Client: The target is a bacterial protein containing a ParE-like toxin domain, and the binder is a nanobody.

Target sequence: MHLEATQTFIRRYKKLPSDIQDRAKKALELLQSNPGHPSLGHKKMAGQRDIFDLRVSQNYRITYQKIGTTAYLRKIGTHNLLRYP

Starting nanobody: QVQLVESVGGLVQPGDSLRLSCAASGPDVSKYDFAWFRQVPGKEREFVSHISSFGLIWYADSVEGRFTISRDSAKRTVYLQMNTLAPEDTAAYYCAASKGFDIALDPDSGRTSWGQGTLVTVSS

Predicted structure:
């Protein structure tokens, strides 16, 4: 799976604690190499868009849109970001 | 730690395309992130694009949709395909390398390797 970030994702990532940044990097490396890995906990969100969330930590998630073989990283933040993915 | 050599740039017309390459040598090249920056004399260096060791890509807003970064692990080379060039794209282009996201977060950290730069001129 190919990964591309949006500017929104990068801005949010830069504001995170360093330990969350490290966990996010590891989750993204795993998403790229083994997208089916159960530790990602990712699921497709409702609607006609191919929007998914994946787990970074107990409180932190990443949302992405899958288009073809590319995941476009949208947001990273606390679980509340799932209200506006 | 790694050494970087950019391709020769060039003089082009508005609307043209140009592809830059950056050859990397040294240990563990596959574990490095790469980025392109550009600088107009008298101005601050500007981020252009980034590709991580695992393939995460992003672009500056000013080039998104027109420029494409890629890497060829077998050739140890990073490319910048620049389409729909405009005079404001005229600059010295630099490729950079570091481990992790250091380039994107703090390119001046001292852990970043830089190429010597190559001039791209888009006529006005």
């Amino acid at each position: 799976m190919h990964l591309e970030a949006t500017q929104t994702f990068i801005r949010r990532y830069k504001k995170l604690p360093s330990d969350i940044q490290d966990r996010a990097k590891k989750a993204l490396e795993l998403l790229q190499s083994n997208p089916g890995h159960p530790s990602l906990g990712h699921k497709k969100m409702a609607g006609q868009r191919d929007i998914f969330d994946l787990r970074v930590s107990q409180n932190y998630r990443i949302t992405y849109q899958k288009i073809g073989t590319t995941a476009y990283l949208r947001k990273i933040g606390t679980h509340n970001l799932l209200r506006y993915p | 730690q790694v050494q970087l050599v950019e391709s020769v740039g060039g003089l082009v017309q508005p609307g043209d395309s140009l592809r830059l390459s950056c050859a990397a040598s040294g240990p563990d090249v596959s574990k490095y992130d790469f980025a392109w920056f550009r600088q107009v004399p008298g101005k601050e260096r500007e981020f252009v694009s980034h590709i991580s060791s695992f393939g995460l890509i992003w672009y500056a807003d000013s080039v998104e949709g027109r420029f494409t970064i890629s890497r060829d692990s077998a050739k140890r080379t990073v490319y910048l395909q620049m389409n729909t060039l405009a005079p404001e794209d005229t600059a010295a282009y630099y490729c950079a390398a570091s481990k992790g996201f250091d380039i994107a977060l703090d390119p001046d950290s001292g852990r970043t390797s830089w190429g010597q730069g190559t001039l791209v001129t888009v006529s006005s």

What is the site like?

Consultant: It includes the target's strand from H2 to A5, nearby L73, and helical stretches from Q7 to K14 and K25 to Q32. Numbering runs sequentially along each chain, without an antibody scheme. Every structure and binding change here is a computed prediction, not an observation.

Client: What do the nanobody mutations I57N and Y59D do together in CDR2?

Consultant: This mutant underperforms the start in silico. It trades two largely hydrophobic side chains for polar ones, but neither design has a reliable placement on the target, so contacts cannot explain the result.

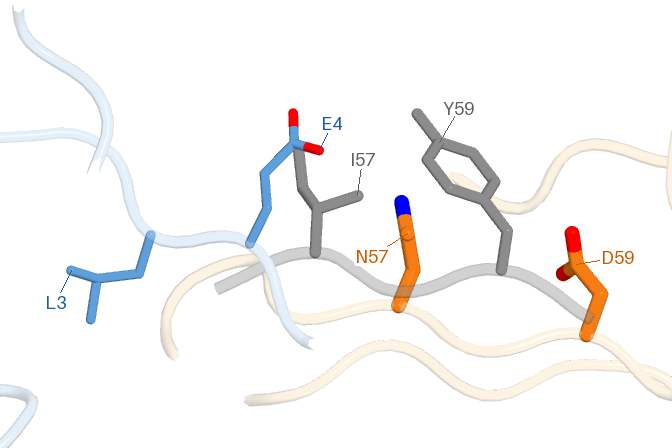
I57N and Y59D near target L3 and E4, with old side chains gray, new ones orange and target residues blue. These views use one predicted model apiece and draw its polar contacts as dashes; the text goes by what most predictions agree on, which may be fewer bonds.

Client: And L56I?

Consultant: It is expected to hurt. The branch in the side chain moves closer to the backbone, though with the binding mode unresolved, the cause is unclear.

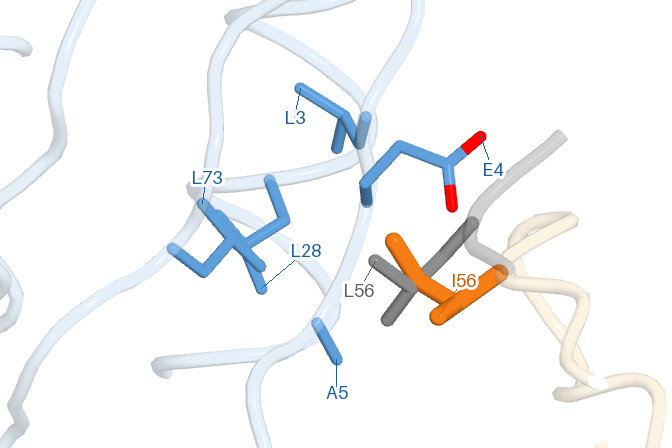
L56I with target L3, E4, A5, L28 and L73.

Client: What about F54S?

Consultant: Predicted binding is about the same. An aromatic ring gives way to a small hydroxyl group, the placement remains uncertain, and the start is retained.

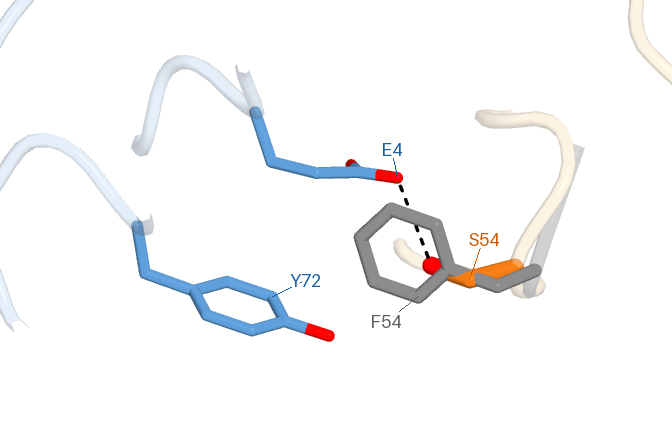
F54S with target E4 and Y72, the old binder overlaid on the new pose.

Client: How about F54Y, I57Y, W58E and, in CDR3, G100R?

Consultant: The combination is predicted to bind more weakly. It adds hydroxyls and charges, but without a dependable complex or separate mutants, no single mutation can be blamed.

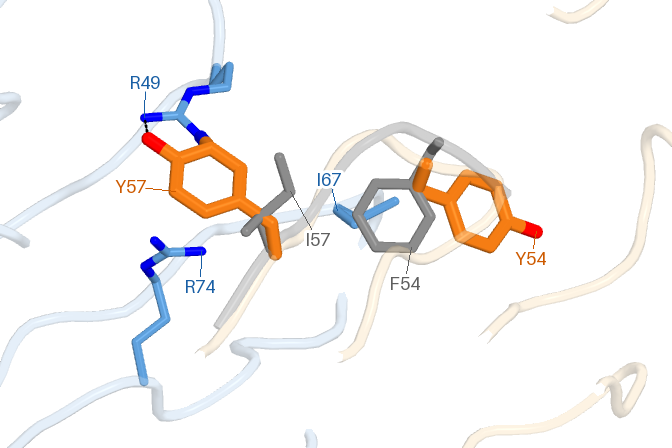
F54Y and I57Y with target R49, I67 and R74, the old binder overlaid on the new pose.

Client: What does W58D do?

Consultant: It underperforms in silico. Replacing the large indole with a short acid leaves the nanobody's position as uncertain as before.

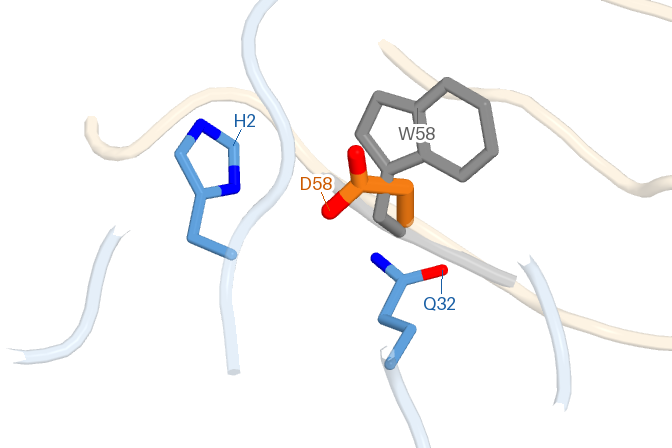
W58D with target H2 and Q32, the old binder overlaid on the new pose.

Client: And W58L?

Consultant: That is predicted to bind more tightly, and becomes the best design so far. A credible complex now appears, with L58 resting against target A5, Q7 and I10. Since both tryptophan and aspartate fare worse, this patch seems to suit a medium-sized hydrophobic side chain.

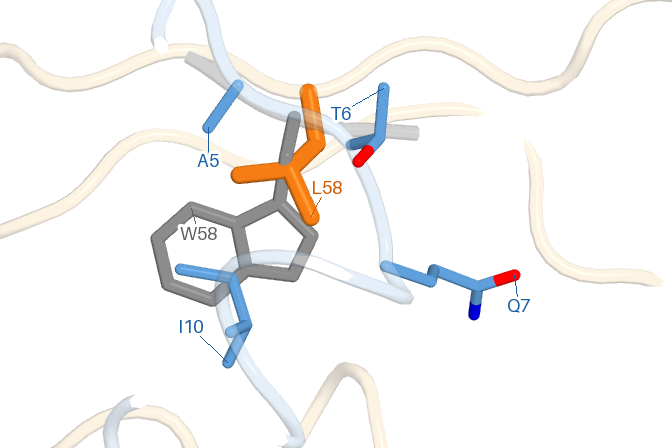
W58L with target A5, T6, Q7 and I10.

Client: Building on that, what about L56T with I57T?

Consultant: The pair is expected to hurt. Previously, L56 lay against target L3, E4, A5 and L73, while the backbone of I57 hydrogen-bonded to those of target L3 and A5, as in paired beta strands. With both threonines, no reliable complex remains, perhaps because hydrophobic support for that pairing is lost.

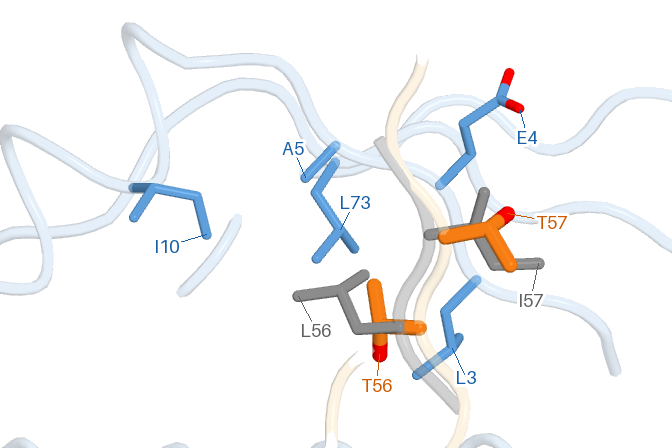
L56T and I57T overlaid on the earlier pose, with target L3, E4, A5, I10 and L73.

Client: What happens with S53H in CDR2?

Consultant: Much weaker binding is predicted. S53 only grazed target K25, and with histidine the placement becomes uncertain. The bulkier ring may fit poorly beside that lysine.

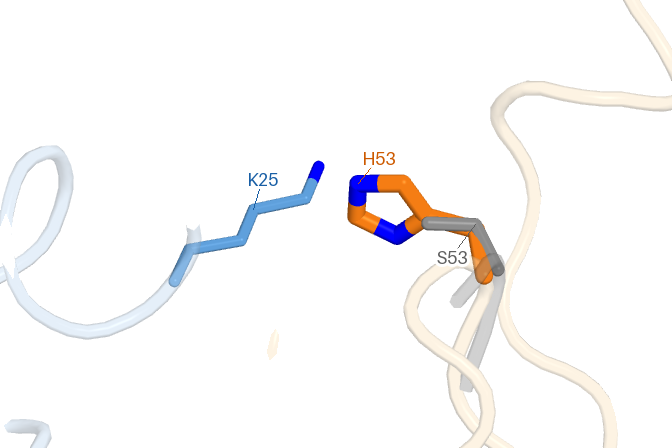
S53H overlaid on the earlier pose, beside target K25.

Client: And I57T alone?

Consultant: It outperforms the best design so far in silico and is kept. T57 preserves the strand pairing, touches target H2, and adds hydrogen bonds to H2 and the backbone of target L3. Threonine is beta-branched like isoleucine, so it suits a strand while offering a hydroxyl. L56 loses contact with target E4 and L73, yet the gain suggests L56T was the problem in the earlier pair.

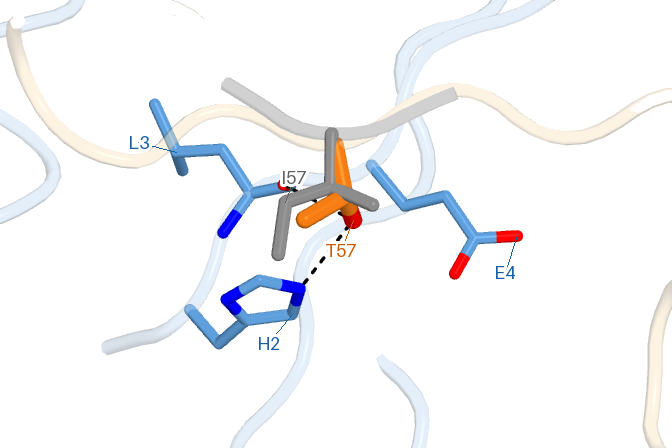
I57T with target H2, L3 and E4.

Client: What about T57E, Y59F, F101I and A104E together?

Consultant: They are expected to hurt badly. Beforehand, T57 bonded to the target's strand, Y59 leaned on target E4, F101 covered target I10 and Y13, and A104 brushed target Q7. The mutant has no trustworthy placement, and the damage cannot be divided among the mutations.

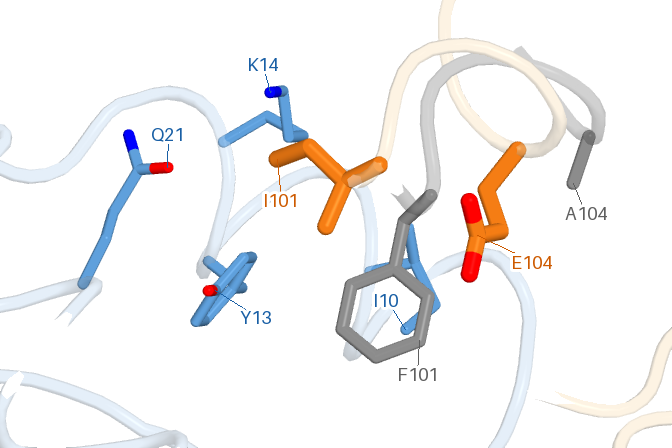
F101I and A104E overlaid on the earlier pose, with target I10, Y13, K14 and Q21.

Client: What does F101G do in CDR3?

Consultant: It underperforms by a wide margin in silico. The ring lying against target I10 and Y13 is removed, and the complex becomes uncertain. Glycine probably leaves that hydrophobic surface uncovered and loosens the loop.

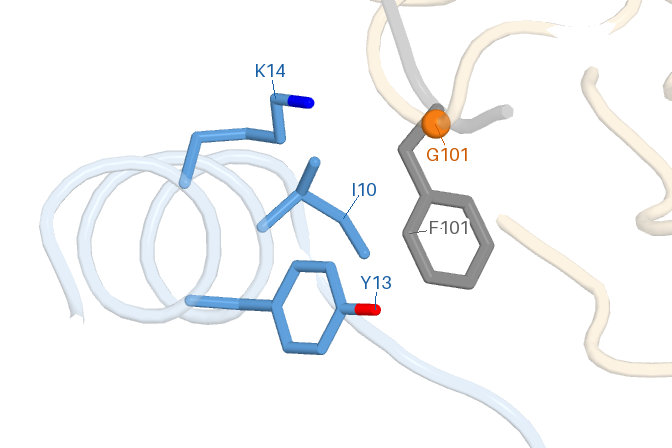
F101G overlaid on the earlier pose, with target I10, Y13 and K14.

Client: And A104G with R111Y, both in CDR3?

Consultant: This mutant is predicted to bind more tightly and is carried forward. A104 only skimmed target Q7, and neither new residue holds a steady contact. Elsewhere, F101 reaches target K25, while I103 meets target I10 and forms a backbone hydrogen bond with target K14. Binder F47 and F54 lose contacts. The benefit may come from the loop resettling, though neither mutation is isolated.

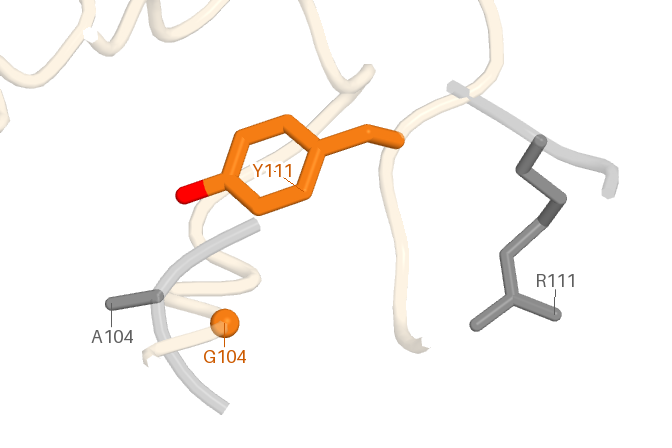
A104G and R111Y, the old binder overlaid on the new pose, with no target residue close enough to draw.

Client: How does F101G with I103L fare?

Consultant: It is predicted to bind far more weakly. F101 spanned target Y13, K25 and L28, whereas glycine scarcely reaches K25. L103 keeps the contact with target I10 and adds Y13, but loses the bond to K14, and apparently cannot replace the ring.

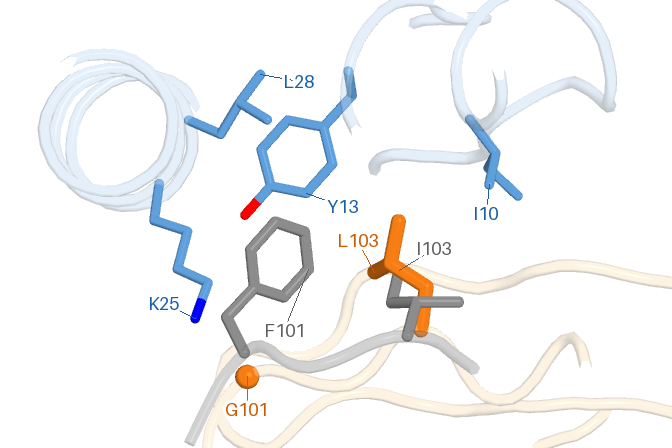
I103L and F101G with target I10, Y13, K25 and L28.

Client: And I103L by itself?

Consultant: Predicted binding is essentially unchanged, so it is not adopted. Leucine again reaches target Y13. The backbones of F101 and D102 gain hydrogen bonds to target Y13 and K14 respectively, but D102 loses its salt bridge with K14. These changes may cancel, and the result points to F101G as the previous mutant's liability.

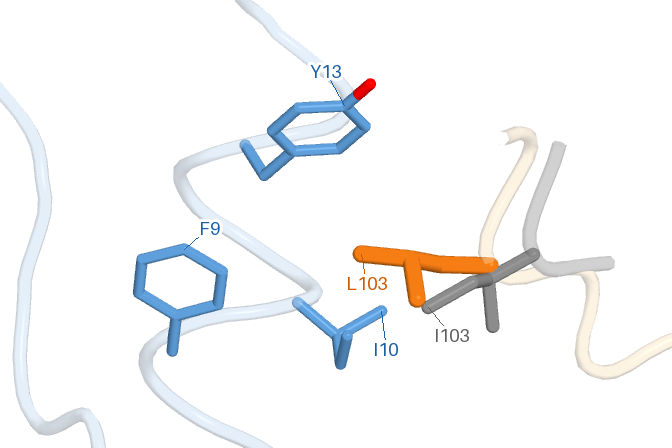
I103L with target F9, I10 and Y13.

Client: What about S53D, I103L, D106L and S109D?

Consultant: Together they outperform the best design so far in silico and are all retained. Neither serine had a steady contact, but D53 forms a salt bridge with target K25, despite nearby target E29, and D109 forms one with target K14. L103 behaves as before, and position 106 still makes no lasting contact. Since I103L alone was neutral, charge pairing is a plausible explanation, though neither aspartate is isolated.

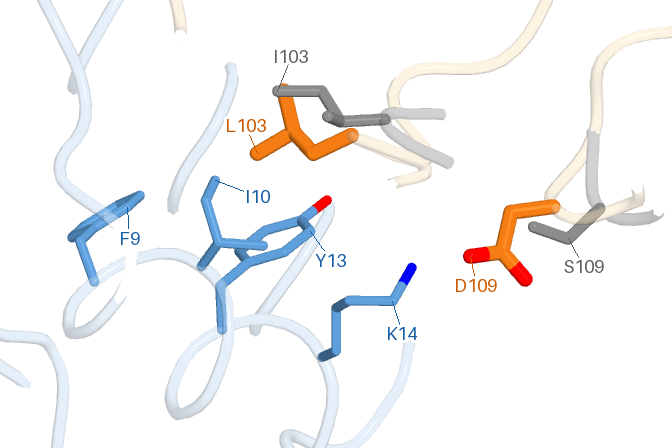
I103L and S109D with target F9, I10, Y13 and K14.

Client: And D28G in CDR1 with G110D in CDR3?

Consultant: They are expected to hurt considerably. Neither position steadily touches the target before or after, yet the backbone bonds from F101 and D102 to target Y13 and K14 disappear. CDR3 may need glycine's flexibility at 110, but direct contacts do not settle this.

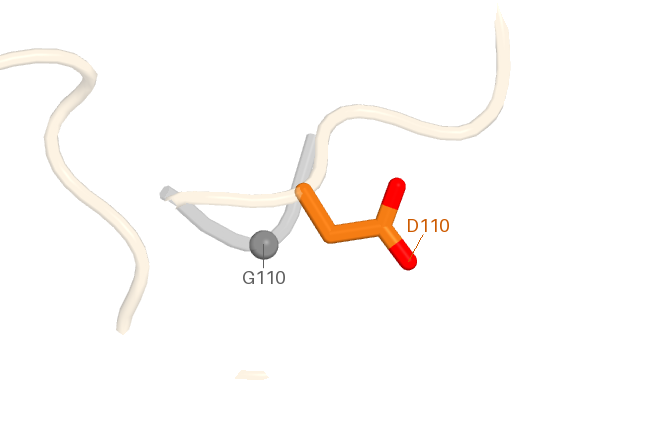
G110D, with no target residue close enough to draw.

Client: What do G55E and L103F do?

Consultant: The mutant underperforms in silico. G55 sat lightly against target H2, L3 and Q32, while glutamate only brushes L3. F103 keeps target I10 but loses Y13, and binder L105 slips off I10. L56 and L58 gain contacts, evidently not enough. Either larger side chain could be disturbing the fit.

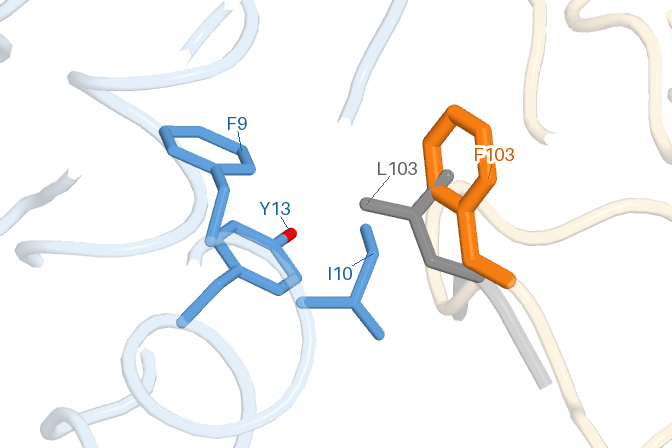
L103F with target F9, I10 and Y13.

Client: And F101G alone in the current design?

Consultant: It is predicted to bind more weakly. Contact with target Y13 and L28 vanishes, K25 is only grazed, and the backbone bonds to target Y13 and K14 go. L103 now reaches K25, which may partly compensate, as the loss is smaller than in the earlier F101G mutants.

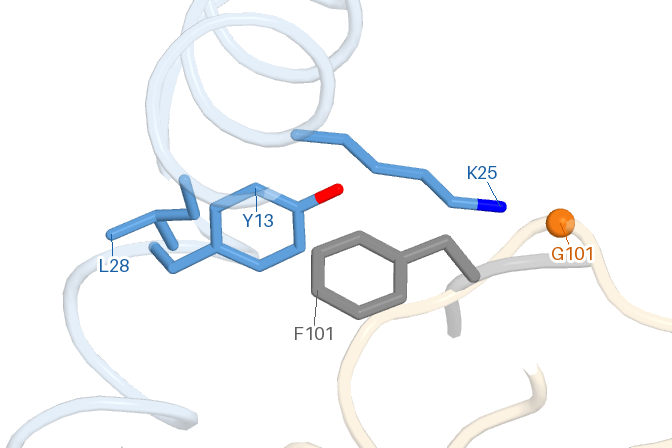
F101G with target Y13, K25 and L28.

Client: Which design is best overall?

Consultant: The one carrying S53D, I57T, W58L, I103L, A104G, D106L, S109D and R111Y. It is predicted to bind far more tightly than the start, with a confidently modelled interface.

Final nanobody: QVQLVESVGGLVQPGDSLRLSCAASGPDVSKYDFAWFRQVPGKEREFVSHISDFGLTLYADSVEGRFTISRDSAKRTVYLQMNTLAPEDTAAYYCAASKGFDLGLLPDDGYTSWGQGTLVTVSS

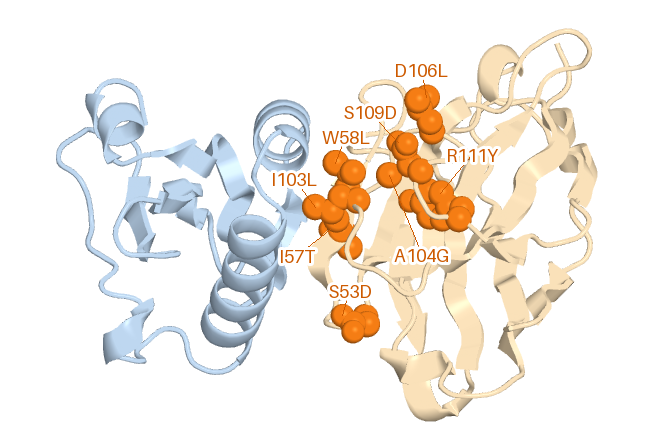
The final complex, target pale blue and binder pale orange, with side chains that differ from the start as orange spheres.

Client: So what does this target want from a binder?

Consultant: The predictions favor a CDR2 strand paired with target L3 and A5. Threonine at 57 adds hydrogen bonding to target H2, flanked by leucine at 56 against target L3 and leucine at 58 against target A5 and I10. Binder Y59 lies on target E4, and F54 on target K25, L28 and E29.

In CDR3, they favor phenylalanine at 101 across target Y13, K25 and L28, with aliphatic side chains at 103 and 105 covering target I10. Aspartates at 53 and 109 complement target K25 and K14, although their support comes from a combined mutant.

They argue against glycine at 101, histidine at 53, tryptophan or aspartate at 58, and threonine at 56. Enlarging the glycines at 55 and 110 looks risky on less direct evidence, and even positions that do not touch the target may matter by shaping the loop that does.